The target is an ANTAR domain-containing protein from an unclassified Streptomyces. Its site is a helical stretch where hydrophobic side chains run between charged ones.

Target sequence: MQPDACEPQSAPDATEASEAQAALETEIARLRDSMGARAGIDQAVGVILTMGRMTPAEAWDVLREVSMRTDVTVRQVARQLVEYARSGELPRPVRDELERQVMRRGPDGR

Starting minibinder, 75 residues: MKEIKKRAKEFIEEAEKAKKKYPENAEDFEELKKIGEKILKLAEKGGDAEVLFRPLQKIEKLFKNLINYIKSLQN

A model of the two together, with the target as the first chain:
């Protein structure tokens, strides 16, 4: 009646050292992913800063708006922008929206 | 085992120094420090050194990579 009691029980995987290592490895992997995503976003903000005269906060707003309007995650937009800086290639949906958002901020002041 | 404890203690100290030196990244250094503290605590309990060596290497690599990244932005 409890046939799916495939709970991770016991014997060989129950060693405290093995379980502690697995927990540490999971925590480390999450930290690495978080750090990498932030670094990528920082780099993408830098790319946007070269495209127009704006503050870092405004460049972050550009990144966020592009993400929202294209339905592509901020992390993915950032990755594409870093590749764009290297290669000149940017997928059209993101490129079109990026240009629109930069234009809205660039010549507005004067 | 004694080497693991020594390296973990040194890592924790270096992470705390970096947290103070680079306040914009303090949260990342604090998380690295906390993992180092967990490794040290497990090593002090007499855990298997080979089980702890790999996690220690990984946080040392993450720490070095973060430092290099920060320096590339500030210089």
């Amino acid at each position: 009646m409890q046939p799916d009691a495939c709970e991770p029980q016991s014997a060989p995987d129950a060693t405290e050292a093995s379980e502690a290592q697995a927990a540490l490895e999971t925590e480390i992997a999450r930290l690495r992913d978080s750090m990498g995503a932030r670094a990528g976003i920082d780099q993408a903000v830098g790319v946007i800063l070269t495209m127009g005269r704006m503050t870092p906060a405004e460049a972050w707003d550009v990144l966020r708006e592009v993400s929202m309007r294209t339905d592509v995650t901020v992390r993915q937009v950032a990755r594409q922008l870093v590749e764009y800086a290297r290669s000149g290639e940017l997928p059209r949906p993101v490129r079109d929206e990026l240009e629109r958002q930069v234009m809205r901020r660039g010549p507005d002041g004067r | 085992m004694k080497e693991i404890k020594k390296r973990a203690k040194e890592f924790i100290e270096e992470a705390e120094k970096a947290k103070k030196k680079y306040p914009e990244n303090a949260e990342d250094f604090e998380e690295l420090k906390k993992i180092g503290e967990k490794i040290l605590k497990l090593a002090e309990k007499g855990g298997d050194a080979e089980v702890l060596f790999r996690p220690l290497q990984k946080i040392e690599k993450l720490f070095k990579n973060l430092i290099n990244y920060i320096k590339s932005l500030q210089n």

All structures and outcomes here are computed, with each verdict drawn from a predicted interface rather than a measurement. Mutations always belong to the binder.

## Design 1

Problem: In helix 3, Val51 touches target Ala17 and Gln21, and Leu62 touches target Arg32. What do Val51Thr and Leu62Phe do?

Solution: Predicted affinity decreases sharply, and the start remains the running best. No reliable pose emerges, so contacts cannot explain the loss.

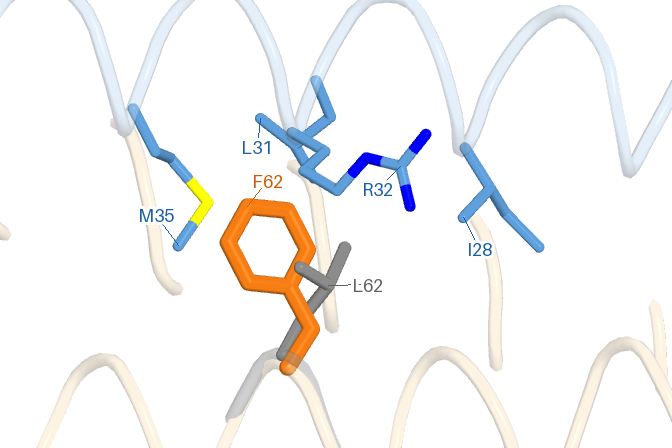
Leu62Phe overlaid on the earlier pose near target Ile28, Leu31, Arg32 and Met35, with the old side chain gray, the new orange and target residues blue. Throughout, dashed lines are the polar contacts of just the one model drawn; only those that persist from model to model count as bonds in the text.

## Design 2

Problem: Binder Leu32 meets target Leu31, while binder Tyr69 hydrogen-bonds to target Asp42 and the Ala39 backbone. How do Leu32Ile and Tyr69Ile fare?

Solution: They score below the running best. Ile32 shifts to target Met35, and Ile69 touches target Ala39 and Gln43. Losing the tyrosine's hydrogen bonds may contribute.

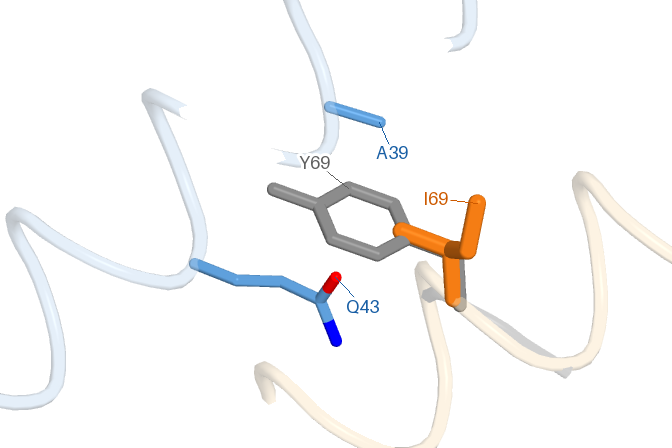
Tyr69Ile near target Ala39 and Gln43, with the old binder overlaid on the new pose.

## Design 3

Problem: Binder Asp28, in helix 2, touches target Met35 and pairs with Arg38; binder Lys58, in helix 3, touches target Ile28 and pairs with Glu25. What follows from Asp28Phe and Lys58Gln?

Solution: The modelled interaction gets stronger, and both mutations are carried forward. Phe28 covers target Leu31, Ser34, Met35 and Arg38, while Gln58 retains target Ile28. The binder's Glu24 backbone also hydrogen-bonds to target Arg38. Broader nonpolar packing plausibly outweighs the lost salt bridges, though neither mutation is tested alone.

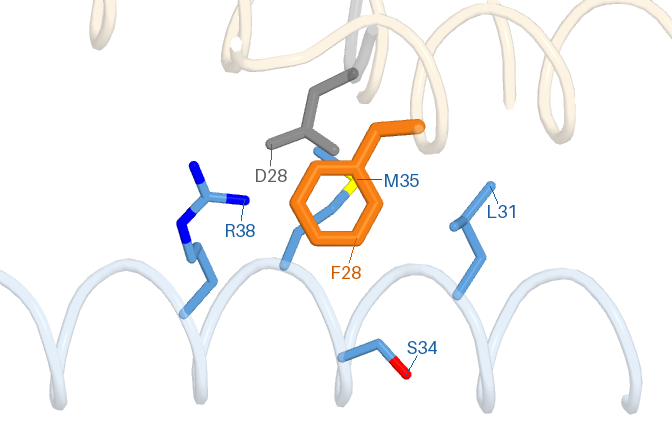
Asp28Phe beside target Leu31, Ser34, Met35 and Arg38.

## Design 4

Problem: The binder's loop residue Asn25 grazes target Arg38, and its Leu66 rests on target Met35. What about Asn25Asp with Leu66Phe?

Solution: The pair is inferior by the score and is dropped. Asp25 forms a salt bridge with target Arg38, and Phe66 keeps target Met35. However, binder Glu24 loses its backbone hydrogen bond and some nearby packing disappears, which may outweigh the new bridge.

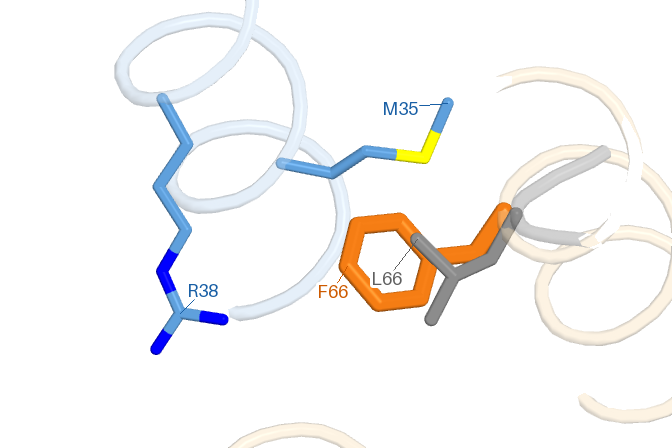
Leu66Phe beside target Met35 and Arg38.

## Design 5

Problem: In helix 2, Leu32 contacts target Leu31, and Leu42 brushes target Ala20 and Leu24. Do Leu32Phe and Leu42Ile matter?

Solution: Predicted affinity is about level, so the running best stays. Phe32 adds target Met35 while Ile42 remains peripheral, suggesting that extra bulk at 32 offers little.

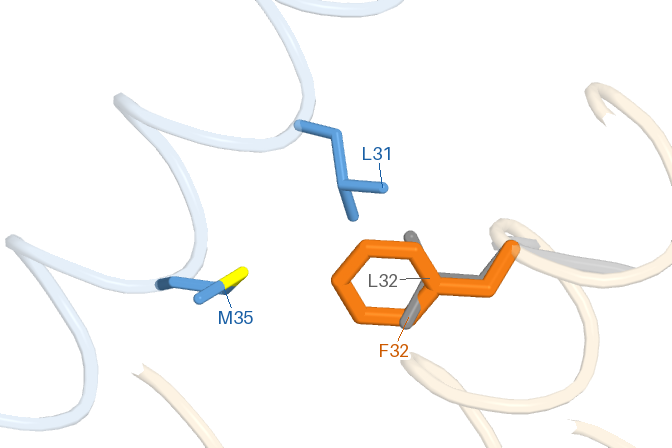
Leu32Phe beside target Leu31 and Met35.

## Design 6

Problem: Binder Phe28 spans the target from Leu31 to Arg38, and binder Leu62 touches target Arg32 and Met35. What happens with Phe28Met and Leu62Gln?

Solution: The modelled interaction gets much weaker. Met28 keeps only target Met35 and Arg38. Gln62 retains target Arg32 and hydrogen-bonds to the Ile28 backbone, but leaves Met35. Thinner hydrophobic cover at both positions is a likely cause.

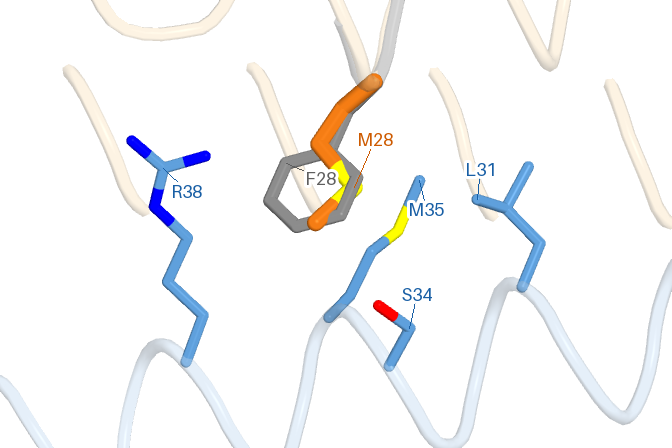
Phe28Met beside target Leu31, Ser34, Met35 and Arg38.

## Design 7

Problem: Binder Glu31 touches target Leu31 near the like-charged Glu27, and binder Leu52 skims target Leu24. How do Glu31Met and Leu52Gln compare?

Solution: They roughly tie with the running best and are not kept. Met31 retains target Leu31, Gln52 has no lasting contact, and binder Ile39 leaves target Leu24. The charge repulsion apparently costs little.

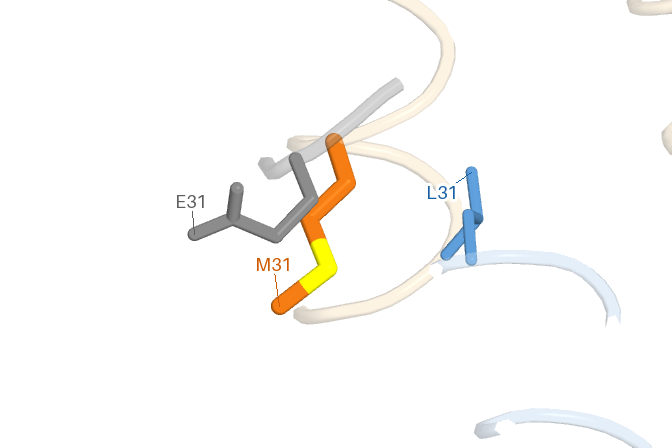
Glu31Met beside target Leu31.

## Design 8

Problem: Binder Asn25 hardly reaches target Arg38, while binder Tyr69 touches target Ala39 and hydrogen-bonds to Asp42. What do Asn25Phe and Tyr69His bring?

Solution: Predicted affinity increases, making this the running best. Phe25 lies against target Arg38. His69 keeps the tyrosine's contacts and also packs against target Asp42, as binder Leu73 now does. An aromatic face suits arginine, and the smaller histidine may allow a closer fit; either could contribute.

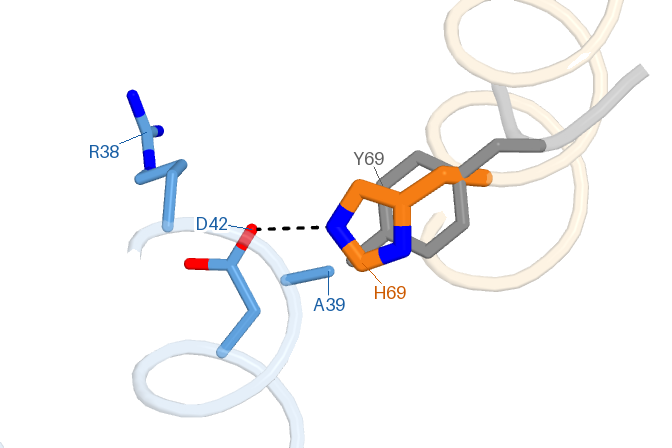
Tyr69His beside target Arg38, Ala39 and Asp42.

## Design 9

Problem: Binder Ile35, in helix 2, sits against target Glu27 and Ile28, and binder His69 engages target Ala39 and Asp42. Where do Ile35Phe and His69Tyr lead?

Solution: This design scores far below the running best. Phe35 adds target Leu31 and Tyr69 keeps the hydrogen bond, but packing against target Asp42 goes, as does binder Glu24's backbone bond. The larger rings may disturb how the helices seat.

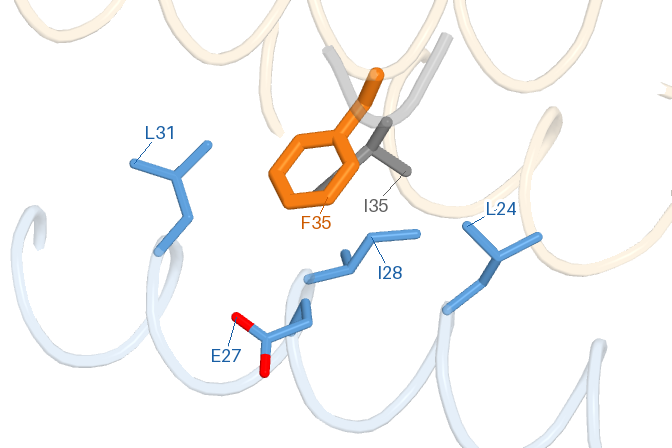
Ile35Phe beside target Leu24, Glu27, Ile28 and Leu31.

## Design 10

Problem: Binder Leu42 touches target Ala20, and binder His69 hydrogen-bonds to target Asp42. What results from Leu42Met and His69Lys?

Solution: Predicted affinity decreases greatly. Met42 adds target Leu24, but Lys69 finds no stable partner and binder Leu73 leaves target Asp42. A flexible positive charge seems a poor substitute for the compact ring, even near an acid.

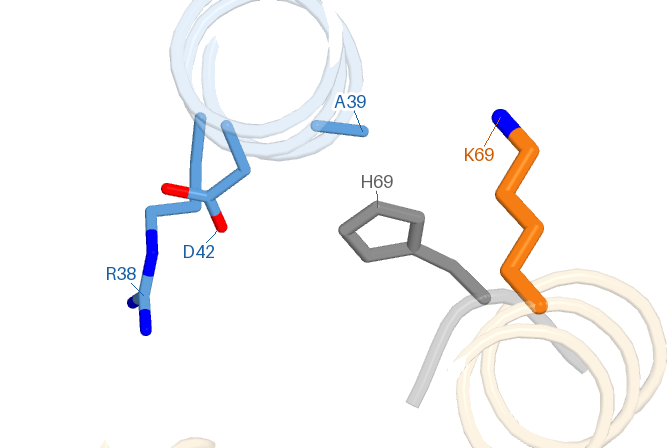
His69Lys beside target Arg38, Ala39 and Asp42.

## Design 11

Problem: Binder Glu31 and Leu66 rest on target Leu31 and Met35, respectively. What is the effect of Glu31Val and Leu66Phe?

Solution: The modelled interaction is essentially unchanged, and neither is kept. Both replacements hold those contacts, though binder Phe28 leaves target Leu31. Phe66 appears tolerable, which points tentatively to Asn25Asp as the liability in design 4.

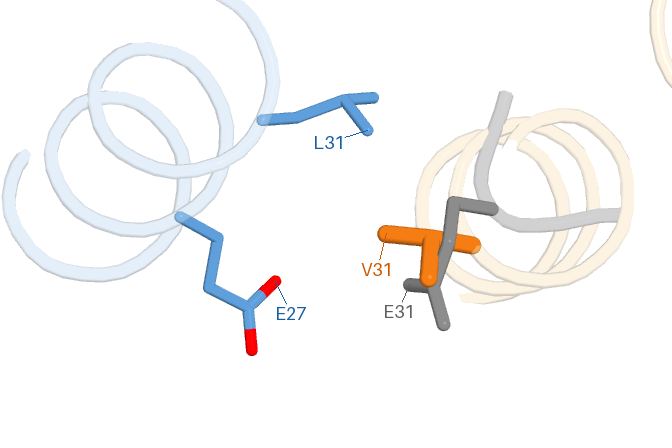
Glu31Val beside target Glu27 and Leu31.

## Design 12

Problem: Binder Phe25 and Phe28 both contact target Arg38, the latter also covering Leu31, Ser34 and Met35. How do Phe25Asn and Phe28Lys perform?

Solution: By the score, they are far inferior. Asn25 makes no steady contact, and Lys28 only touches target Met35 and hydrogen-bonds to Ser34. Lost aromatic packing probably matters, and lysine may also repel target Arg38.

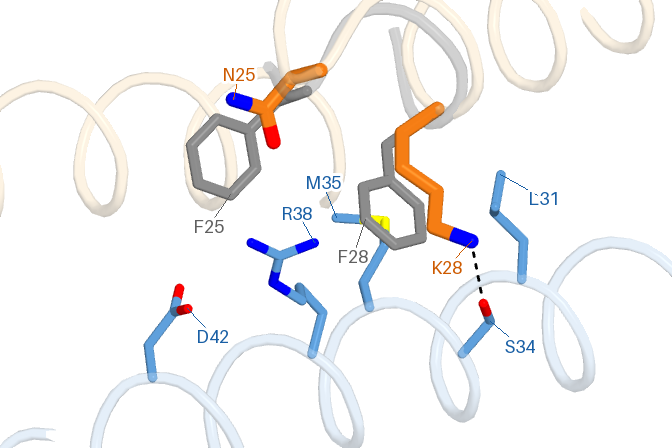
Phe28Lys and Phe25Asn beside target Leu31, Ser34, Met35, Arg38 and Asp42.

## Design 13

Problem: Binder Lys38 touches target Leu24 and pairs with Glu27, while binder Leu42 meets target Ala20. What comes of Lys38Trp and Leu42Ile?

Solution: Predicted affinity holds about steady, leaving the running best in place. Trp38 covers target Ala23, Leu24 and Glu27, and Ile42 moves to target Leu24. Added packing may offset the lost salt bridge.

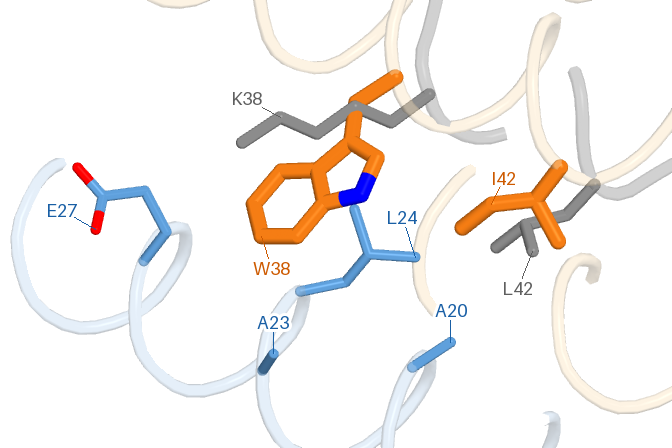
Lys38Trp and Leu42Ile beside target Ala20, Ala23, Leu24 and Glu27.

## Design 14

Problem: In helix 3, Pro55 touches target Leu24, and His69 holds target Ala39 and Asp42. What do Pro55Arg and His69Arg change?

Solution: The modelled interaction gets weaker. Arg55 contacts target Leu24 and Ile28 and forms a salt bridge with Glu25, but binder Arg54 loses its own. Arg69 keeps only target Ala39. Exchanging bridges probably cannot compensate for losing the hydrogen bond to target Asp42.

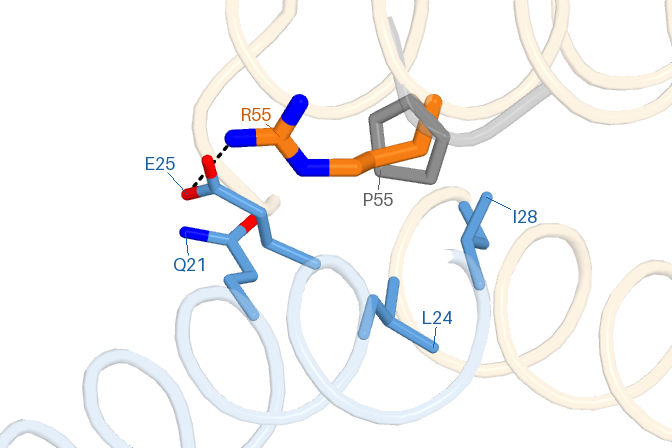
Pro55Arg beside target Gln21, Leu24, Glu25 and Ile28.

## Design 15

Problem: With binder Leu42 on target Ala20 and binder His69 on target Ala39 and Asp42, how do Leu42Ile and His69Tyr fare?

Solution: They score below the running best. Ile42 only brushes target Ala20 and Leu24. Tyr69 still hydrogen-bonds to target Asp42, but neither it nor binder Leu73 packs there. Since Leu42Ile appears in two neutral designs, tyrosine is the likelier cause.

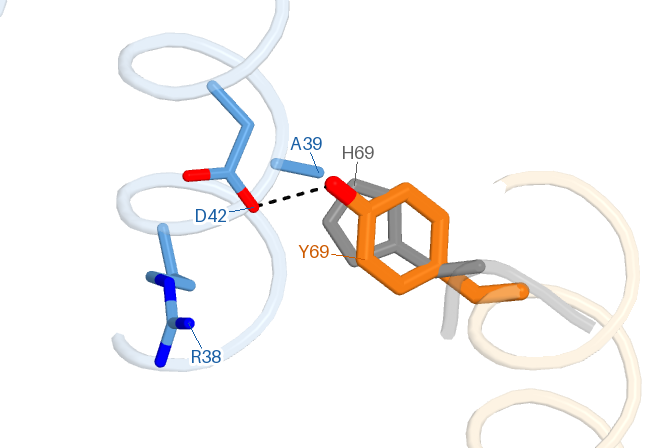
His69Tyr beside target Arg38, Ala39 and Asp42.

## Design 16

Problem: Binder Leu52 grazes target Leu24, and binder Gln58 touches target Ile28. Do Leu52Asn and Gln58Asn make a difference?

Solution: Predicted affinity hardly moves, and neither is kept. Asn52 skims target Gln21, and Asn58 retains target Ile28. Binder Val51 and Arg54 lose their contacts with target Gln21 and Glu25, suggesting that this edge is forgiving.

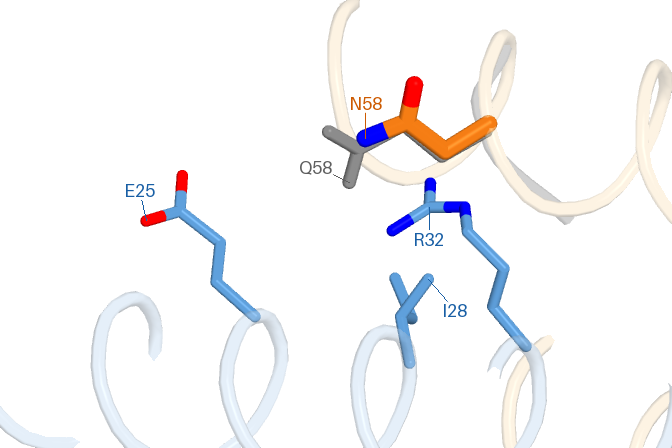
Gln58Asn beside target Glu25, Ile28 and Arg32.

## What the predictions favor

Design 8 is the overall best and scores far above the start, carrying Asn25Phe, Asp28Phe, Lys58Gln and Tyr69His.

Final sequence: MKEIKKRAKEFIEEAEKAKKKYPEFAEFFEELKKIGEKILKLAEKGGDAEVLFRPLQQIEKLFKNLINHIKSLQN

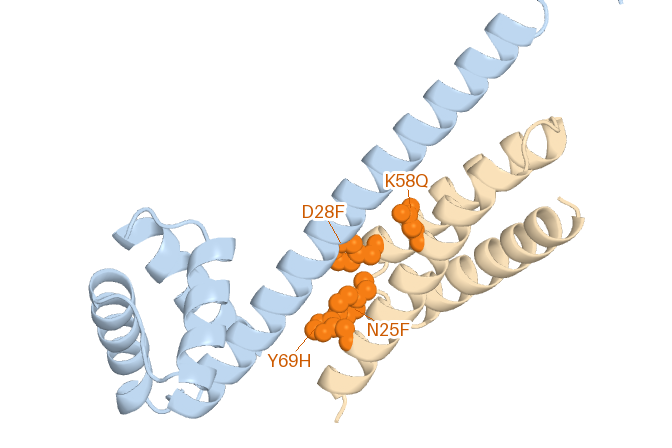
The final complex, with the target pale blue, the binder pale orange and side chains that differ from the start as orange spheres.

The predictions favor aromatic side chains at binder positions 25 and 28, covering the target from Leu31 to Arg38, and histidine at 69 against target Asp42. Aliphatic binder residues, including Ile35 and Leu62, line the target's hydrophobic stripe. Binder positions 31, 38, 42, 52 and 58 appear more tolerant.

Designs with lysine or methionine at 28, phenylalanine at 35, phenylalanine or glutamine at 62, or long basic residues at 69 all score lower, although paired mutations leave individual blame uncertain. Overall, the predictions favor close packing around target Met35, Arg38 and Asp42, and disfavor giving it up for a new salt bridge or hydrogen bond.